Q: What is the target?

A: It is an alphaproteobacterial protein with a MarR-type helix-turn-helix domain.

Target sequence: MDQDIEIKSVLPDFELDAFLPYVLAEAAQKLSRDLAAIYRDCGLSTPQWRVMVHLFYSGQVSVRDIERRVSMEKSKVSRAAARLETAGLVEKRADPADGRLVALSLTDQGRALMARLLPRALEYQRQLEGLLGPDLNGFRHALTRLLNSEKTA

Q: Where is the site, and what is the binder?

A: The site is a helical surface formed by target Phe56 and the stretch from Arg111 to Glu129, mixing nonpolar and charged residues. A 68-residue minibinder meets it with two helices. All structures and binding effects described here are computed, not measured.

Starting binder sequence: GELSPQAKDDLEFISEMYAENERRHAEFLAEAEREGYSPEEVAAGVEYYRRFSRFYLESMEIILRAAQ

Backbone model:
């Protein structure tokens, strides 16, 4: 065994602040905390927030459509919807297209809450875009490439 | 009735965002002229800013109606 060879002499430089998996994870955590601060003080959980955003944009939709759209576990969607209904923010009724299905929509109270919160969330997004400035489009392209790089058969 | 402190704060915030969006829209149009943006780029940018303006106005209307 040649003990004179140190691992440092044959390794590329490693900087935690430049290692993409770690930097991206830290950035994602920071952005998620900043966004959650907008709705957390109103008593909404992240699953509840996502359901309400979808309903605000889509109007009346079936529970099945929400589950597909918001990329959450079915049980999480169901629990979030039930808690929102109890809070008076969402209402359920028979789906007009298929009476066996349940449709969800925002109540007037739910719409008023979203009219308050969503402008703040969108301004946060616009502040991020301003911070990135000329780098924004390159950043979006890089993220798309990373997300598409692991297609498997 | 009188607007709650929360509703006043929400309307002030959204009104400021509306005004900022109008400034950004004007800056975009000036840049588009200066830099010779394509018609497709101009149309996309105009629609982007118009959607935000409509959204902010609608949000303020919803809040005002909820305060009635």
């Amino acid at each position: 065994m040649d003990q004179d060879i140190e691992i440092k002499s044959v390794l590329p430089d490693f900087e935690l602040d430049a290692f993409l998996p770690y930097v991206l994870a830290e950035a994602a955590q920071k952005l998620s905390r900043d966004l959650a601060a907008i709705y957390r003080d109103c008593g909404l959980s992240t699953p509840q927030w996502r359901v309400m955003v979808h309903l605000f944009y889509s109007g009346q939709v079936s529970v099945r459509d929400i589950e597909r759209r918001v990329s959450m576990e079915k049980s999480k969607v169901s629990r979030a919807a039930a808690r929102l209904e109890t809070a008076g923010l969402v209402e359920k009724r028979a789906d007009p297209a298929d009476g066996r299905l349940v449709a969800l929509s925002l109540t007037d109270q739910g719409r008023a809450l979203m009219a308050r919160l969503l402008p703040r969330a969108l301004e946060y997004q616009r502040q991020l875009e301003g911070l990135l400035g000329p780098d924004l489009n390159g950043f979006r392209h890089a993220l798309t490439r990373l997300l598409n790089s692991e297609k498997t058969a | 009735g009188e607007l709650s402190p929360q509703a006043k704060d929400d309307l002030e915030f959204i009104s400021e965002m509306y005004a900022e969006n109008e400034r950004r829209h004007a800056e975009f149009l000036a840049e588009a002229e200066r830099e010779g943006y394509s018609p497709e780029e101009v149309a996309a940018g105009v629609e982007y800013y118009r959607r935000f303006s409509r959204f902010y106005l609608e949000s303020m209307e919803i809040i005002l109606r909820a305060a009635q």

Q: Each variant mutates the parent, the best binder so far. What does Glu58 to Gln do?

A: It is predicted to be tolerated, and the parent stays. Neither side chain at this second-helix position holds a steady target contact.

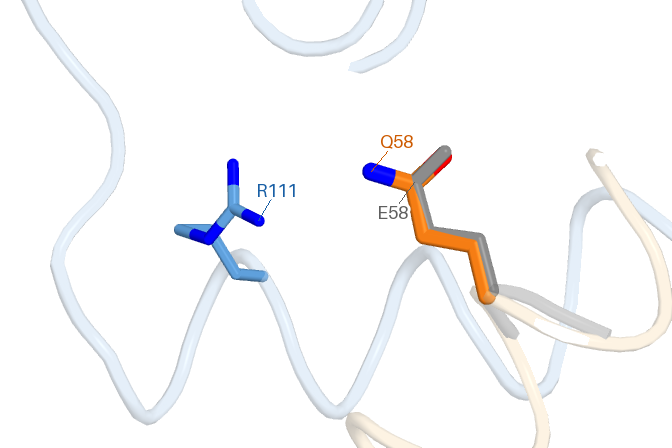
Glu58 to Gln near target Arg111, with the old side chain gray, the new one orange and target residues blue. The close-ups each come from a single predicted structure, whose polar contacts are dashed; the discussion ignores those that don't recur across predictions.

Q: And Ser59 to Met with Ile63 to Phe?

A: The variant scores level with the parent and is not kept. Both positions still touch target Ala115, with Met59 also reaching target Phe56 and Pro119, and Phe63 reaching Arg116. Binder Phe55 loses target Phe56, perhaps offsetting those gains.

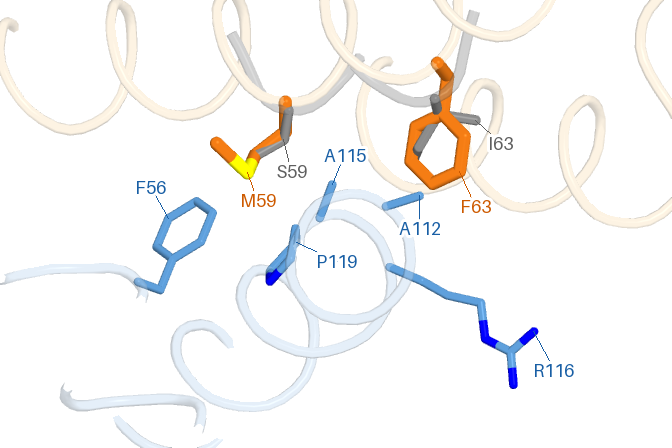
Ser59 to Met and Ile63 to Phe, with target Phe56, Ala115, Arg116 and Pro119.

Q: What about Phe13 to Glu, Asn21 to Arg and Arg24 to Met?

A: They are predicted to weaken binding severely, leaving no reliable docking. In the parent's first helix, Phe13 rests on target Pro119, Arg120 and Glu123, Asn21 hydrogen-bonds to target Arg126, and Arg24 pairs with target Glu123. Any of these could be missed.

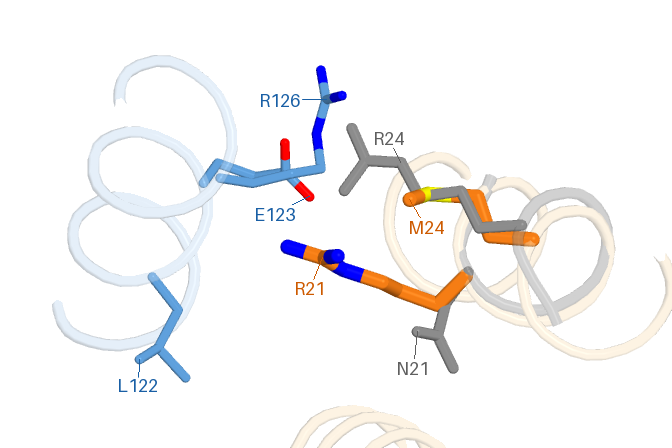
Asn21 to Arg and Arg24 to Met, with target Glu123 and Arg126.

Q: How do Gln6 to Arg, Asp10 to Glu and Arg24 to Val fare?

A: The variant scores far below the parent, and its placement is uncertain. The parent's Gln6 touches target Arg116, while Asp10 forms salt bridges with target Arg116 and Arg120. Another arginine there may be repelled, but no mutation is isolated.

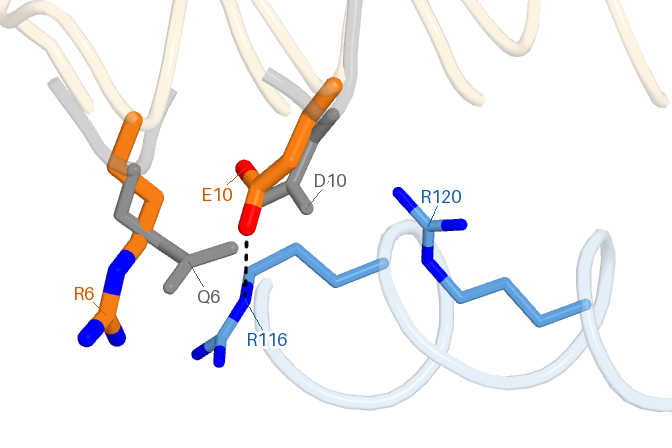
Asp10 to Glu and Gln6 to Arg, with target Arg116 and Arg120.

Q: What happens with Ile14 to Thr?

A: The predicted effect is negative. Both residues touch target Pro119, but the smaller, more polar threonine probably covers its nonpolar ring less well.

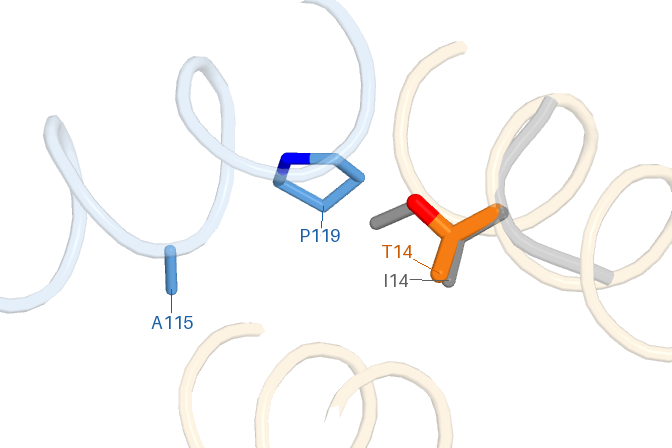
Ile14 to Thr, with target Ala115 and Pro119.

Q: And Met17 to Arg?

A: This variant outperforms the parent in silico and replaces it. Methionine only lies against target Glu123, whereas arginine keeps that contact and adds a salt bridge. The charge pairing seems to outweigh packing lost at binder Arg24, Phe52 and Tyr56.

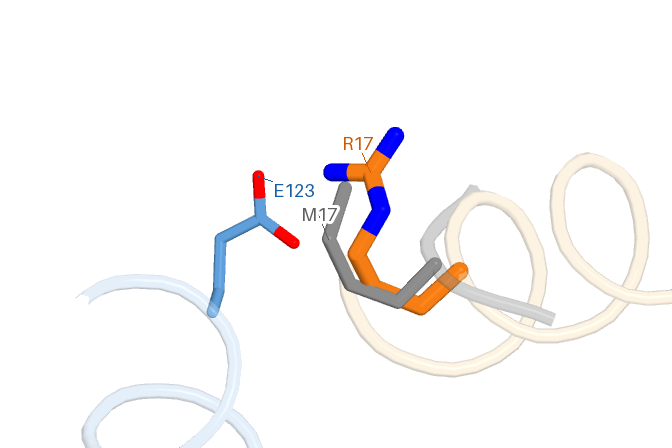
Met17 to Arg, with target Glu123.

Q: What about Ser59 to Glu with Ile62 to Trp?

A: The pair is predicted to be highly damaging, with no dependable binding position. The parent's Ser59 sits against target Ala115, and Ile62 against Ala112 and Ala115. Charge or bulk may be unwelcome beside these small residues.

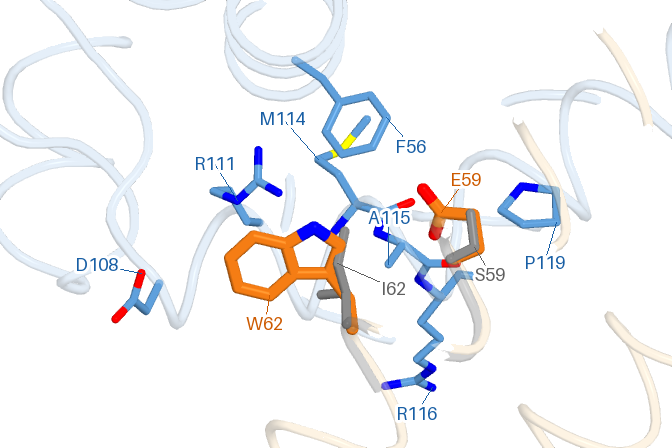
Ile62 to Trp and Ser59 to Glu, overlaid on the parent's pose, with target Phe56, Arg111 and Ala115.

Q: What does Phe13 to Met do?

A: It underperforms badly in silico, and the binder finds no convincing placement. Methionine is hydrophobic too, so the broad, rigid ring is probably what suits target Pro119, Arg120 and Glu123.

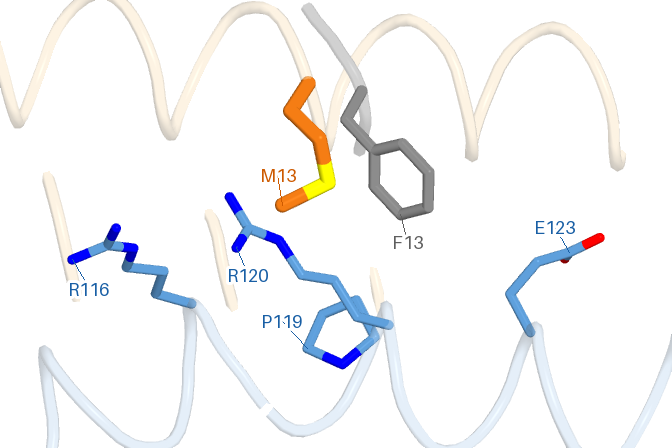
Phe13 to Met, with target Pro119, Arg120 and Glu123.

Q: And Ser59 to Glu alone?

A: The predicted effect is strongly negative. Glutamate extends from target Ala115 to Phe56 and Pro119, and binder Phe55 loses target Phe56. Methionine does the same in a tolerated variant, which points to charge in a nonpolar patch as the problem.

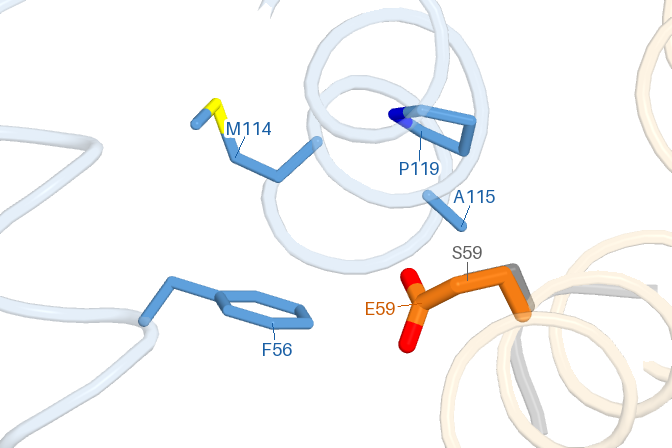
Ser59 to Glu, with target Phe56, Ala115 and Pro119.

Q: How about Gln6 to Glu with Phe55 to Leu?

A: They are predicted to strengthen binding, and both carry forward. Position 6 gives up its hydrogen bond and packing with target Arg116. Leu55 keeps target Leu118 but leaves Phe56, Pro119 and Leu122. Meanwhile, binder Tyr48 gains a hydrogen bond and packing with target Arg126, and binder Phe52 regains target Leu122. The helix may seat better, though neither mutation can be credited alone.

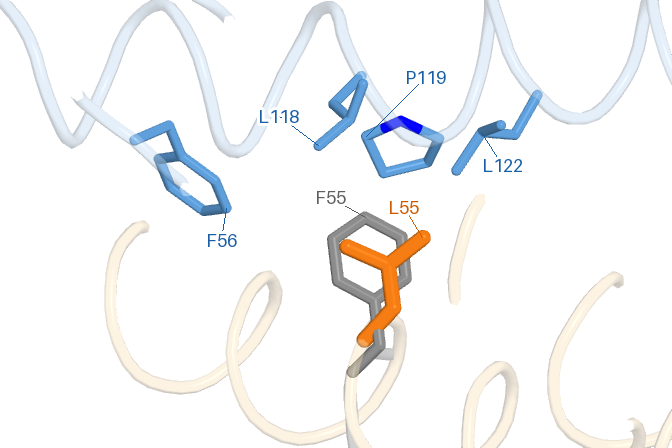
Phe55 to Leu, with target Phe56, Leu118, Pro119 and Leu122.

Q: What about Ala26 to Glu with Glu58 to Leu?

A: The predicted effect is neutral, so the parent stays. Position 26 has no steady target contact either way. Leu58 grazes target Phe56, and binder Ser59 gains a hydrogen bond to the backbone of target Ala115.

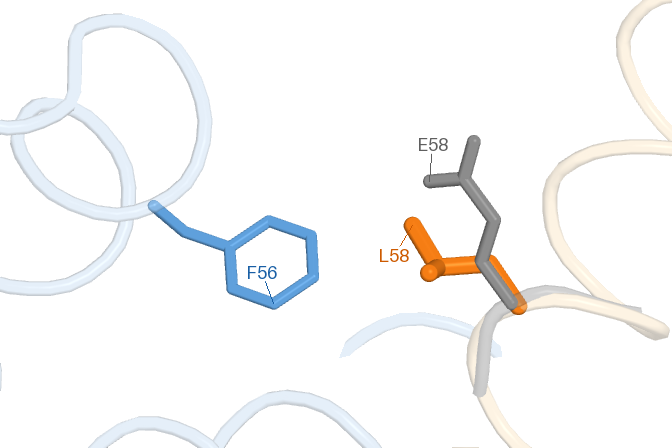
Glu58 to Leu, with target Phe56.

Q: And Tyr48 to Ile with Phe52 to Val?

A: The variant scores below the parent. Ile48 loses tyrosine's hydrogen bond and packing with target Arg126, while Val52 hardly reaches target Leu122 and Arg126. Binder Tyr56 also loses its hydrogen bond to that arginine. The shorter side chains probably leave it poorly held.

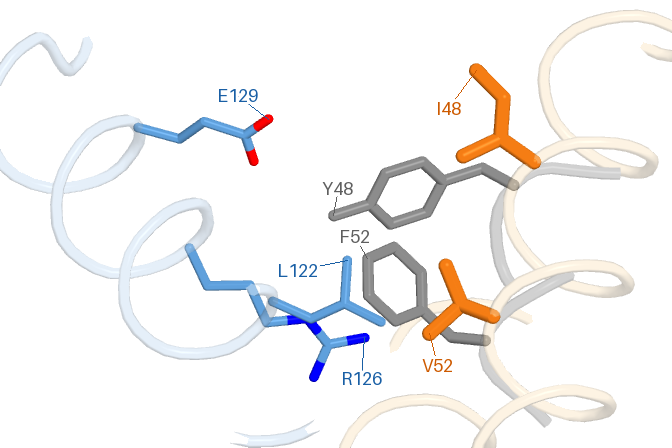
Phe52 to Val and Tyr48 to Ile, with target Leu122, Arg126 and Glu129.

Q: What does Glu58 to Leu do alone?

A: It is predicted to be tolerated, without displacing the parent. The light touch on target Phe56 and binder Ser59's backbone hydrogen bond both recur, apparently adding little.

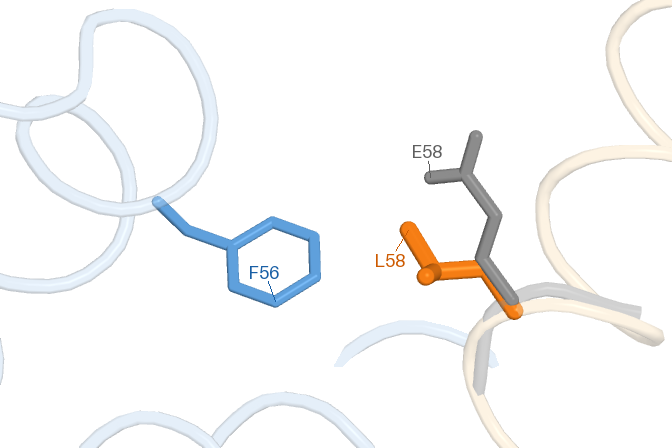
Glu58 to Leu as a single mutation, with target Phe56.

Q: How do Tyr49 to Phe, Phe52 to Met and Leu55 to Tyr fare?

A: Together they are predicted to weaken binding greatly. Position 49 loses a faint contact with target Arg126, and Met52 leaves that arginine and only brushes target Leu122. Tyr55 spreads from target Leu118 onto Phe56, Pro119 and Leu122, but binder Asn21 and Tyr48 lose their hydrogen bonds to target Arg126. The extra packing seemingly cannot compensate.

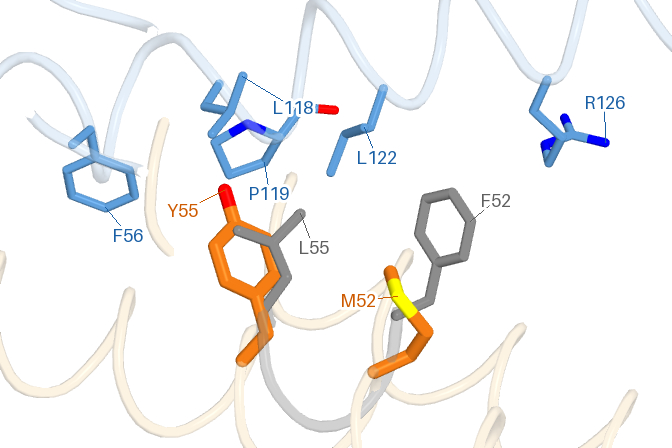
Leu55 to Tyr and Phe52 to Met, with target Phe56, Leu118, Leu122 and Arg126.

Q: What about Asp9 to Trp, Phe13 to Lys and Ile63 to Gln?

A: The variant falls far below the parent in silico and has no trustworthy pose. The parent's Asp9 only skims target Arg120, and Ile63 lies against target Ala115 and Arg116. Losing the Phe13 ring could be enough, given the methionine result.

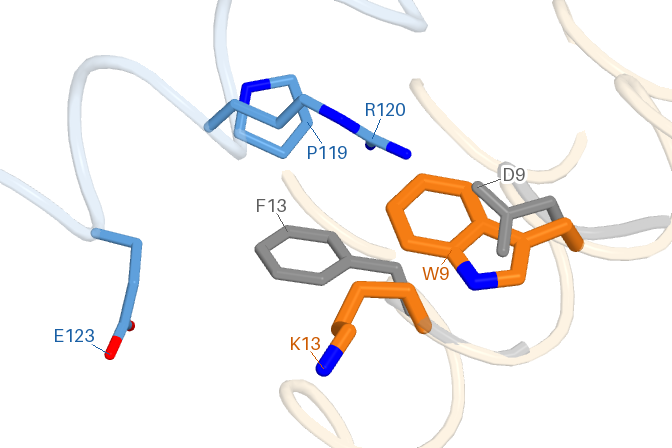
Phe13 to Lys and Asp9 to Trp, overlaid on the parent's pose, with target Pro119, Arg120 and Glu123.

Q: And Asp10 to Glu with Arg24 to Glu?

A: These are predicted to be very damaging. Glu24 turns a like-charge encounter with target Arg126 into a salt bridge, but binder Tyr48 stops packing against that arginine. Glu10 keeps the salt bridge to target Arg120 and loses the one to Arg116. Aspartate's shorter reach may fit better, although either mutation could be responsible.

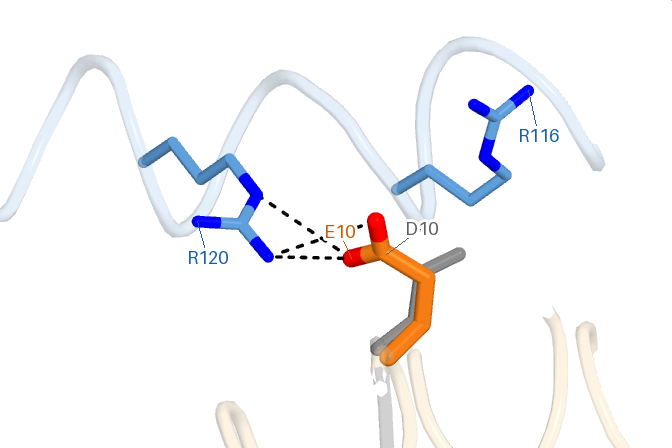
Asp10 to Glu, with target Arg116 and Arg120.

Q: What happens with Arg50 to Glu, Phe52 to Tyr and Glu58 to Leu?

A: The combination is predicted to be advantageous and becomes the parent. Position 50 has no steady target contact either way, and Tyr52 keeps phenylalanine's packing on target Leu122 and Arg126. Leu58 now rests against target Phe56, binder Leu55 gains target Leu122, and binder Ser59 hydrogen-bonds to the target Ala115 backbone. Since Leu58 alone is neutral, the gain probably needs at least one of the other mutations.

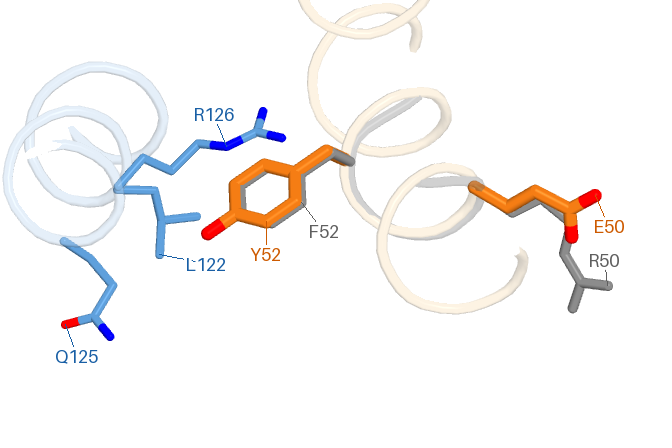
Phe52 to Tyr and Arg50 to Glu, with target Leu122, Gln125 and Arg126.

Q: And Ile62 to Tyr?

A: It scores far below the parent. Tyrosine keeps target Phe56, Arg111 and Ala115 but loses Ala112. Binder Leu55 and Leu58 also lose target Leu122 and Phe56, respectively, suggesting that the ring pries the helix away.

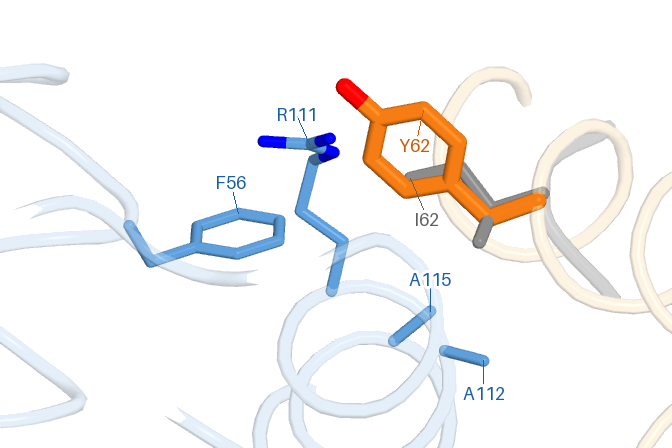
Ile62 to Tyr, with target Phe56, Arg111, Ala112 and Ala115.

Q: Which design is best overall?

A: The one carrying Gln6 to Glu, Met17 to Arg, Arg50 to Glu, Phe52 to Tyr, Phe55 to Leu and Glu58 to Leu. It scores far above the starting binder, with a confidently predicted interface.

Final binder sequence: GELSPEAKDDLEFISERYAENERRHAEFLAEAEREGYSPEEVAAGVEYYERYSRLYLLSMEIILRAAQ

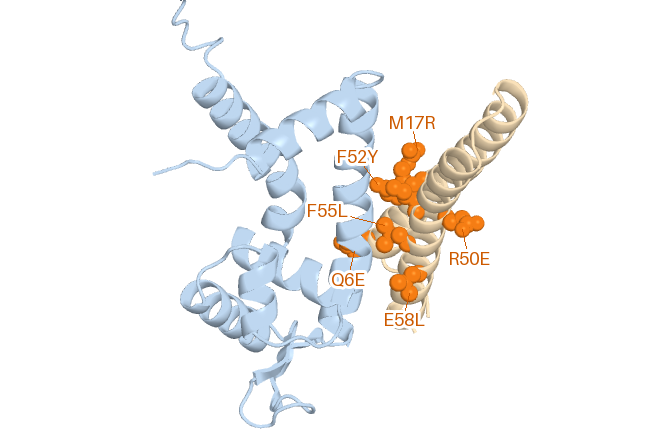
The final complex, with the target pale blue, the binder pale orange and side chains that differ from the start as orange spheres.

Q: What does this target want from a binder?

A: On the binder's first helix, the predictions favor the Phe13 ring and nonpolar Ile14 over target Pro119, and positive Arg17 against target Glu123. They also support keeping Asp10 between target Arg116 and Arg120, along with Asn21 and Arg24 near target Arg126, though none of these is mutated alone.

On the second helix, they favor aromatic residues at 48, 52 and 56 around target Arg126, with Tyr48 and Tyr56 supplying hydrogen bonds. Leu55 against target Leu118 and Leu122, an uncharged residue at 59 and compact Ile62 beside the target's alanines complete the interface.

They argue against losing the ring at 13, threonine at 14, negative charge at 59, a bulky aromatic at 62, and combinations that strip hydrogen bonds from target Arg126.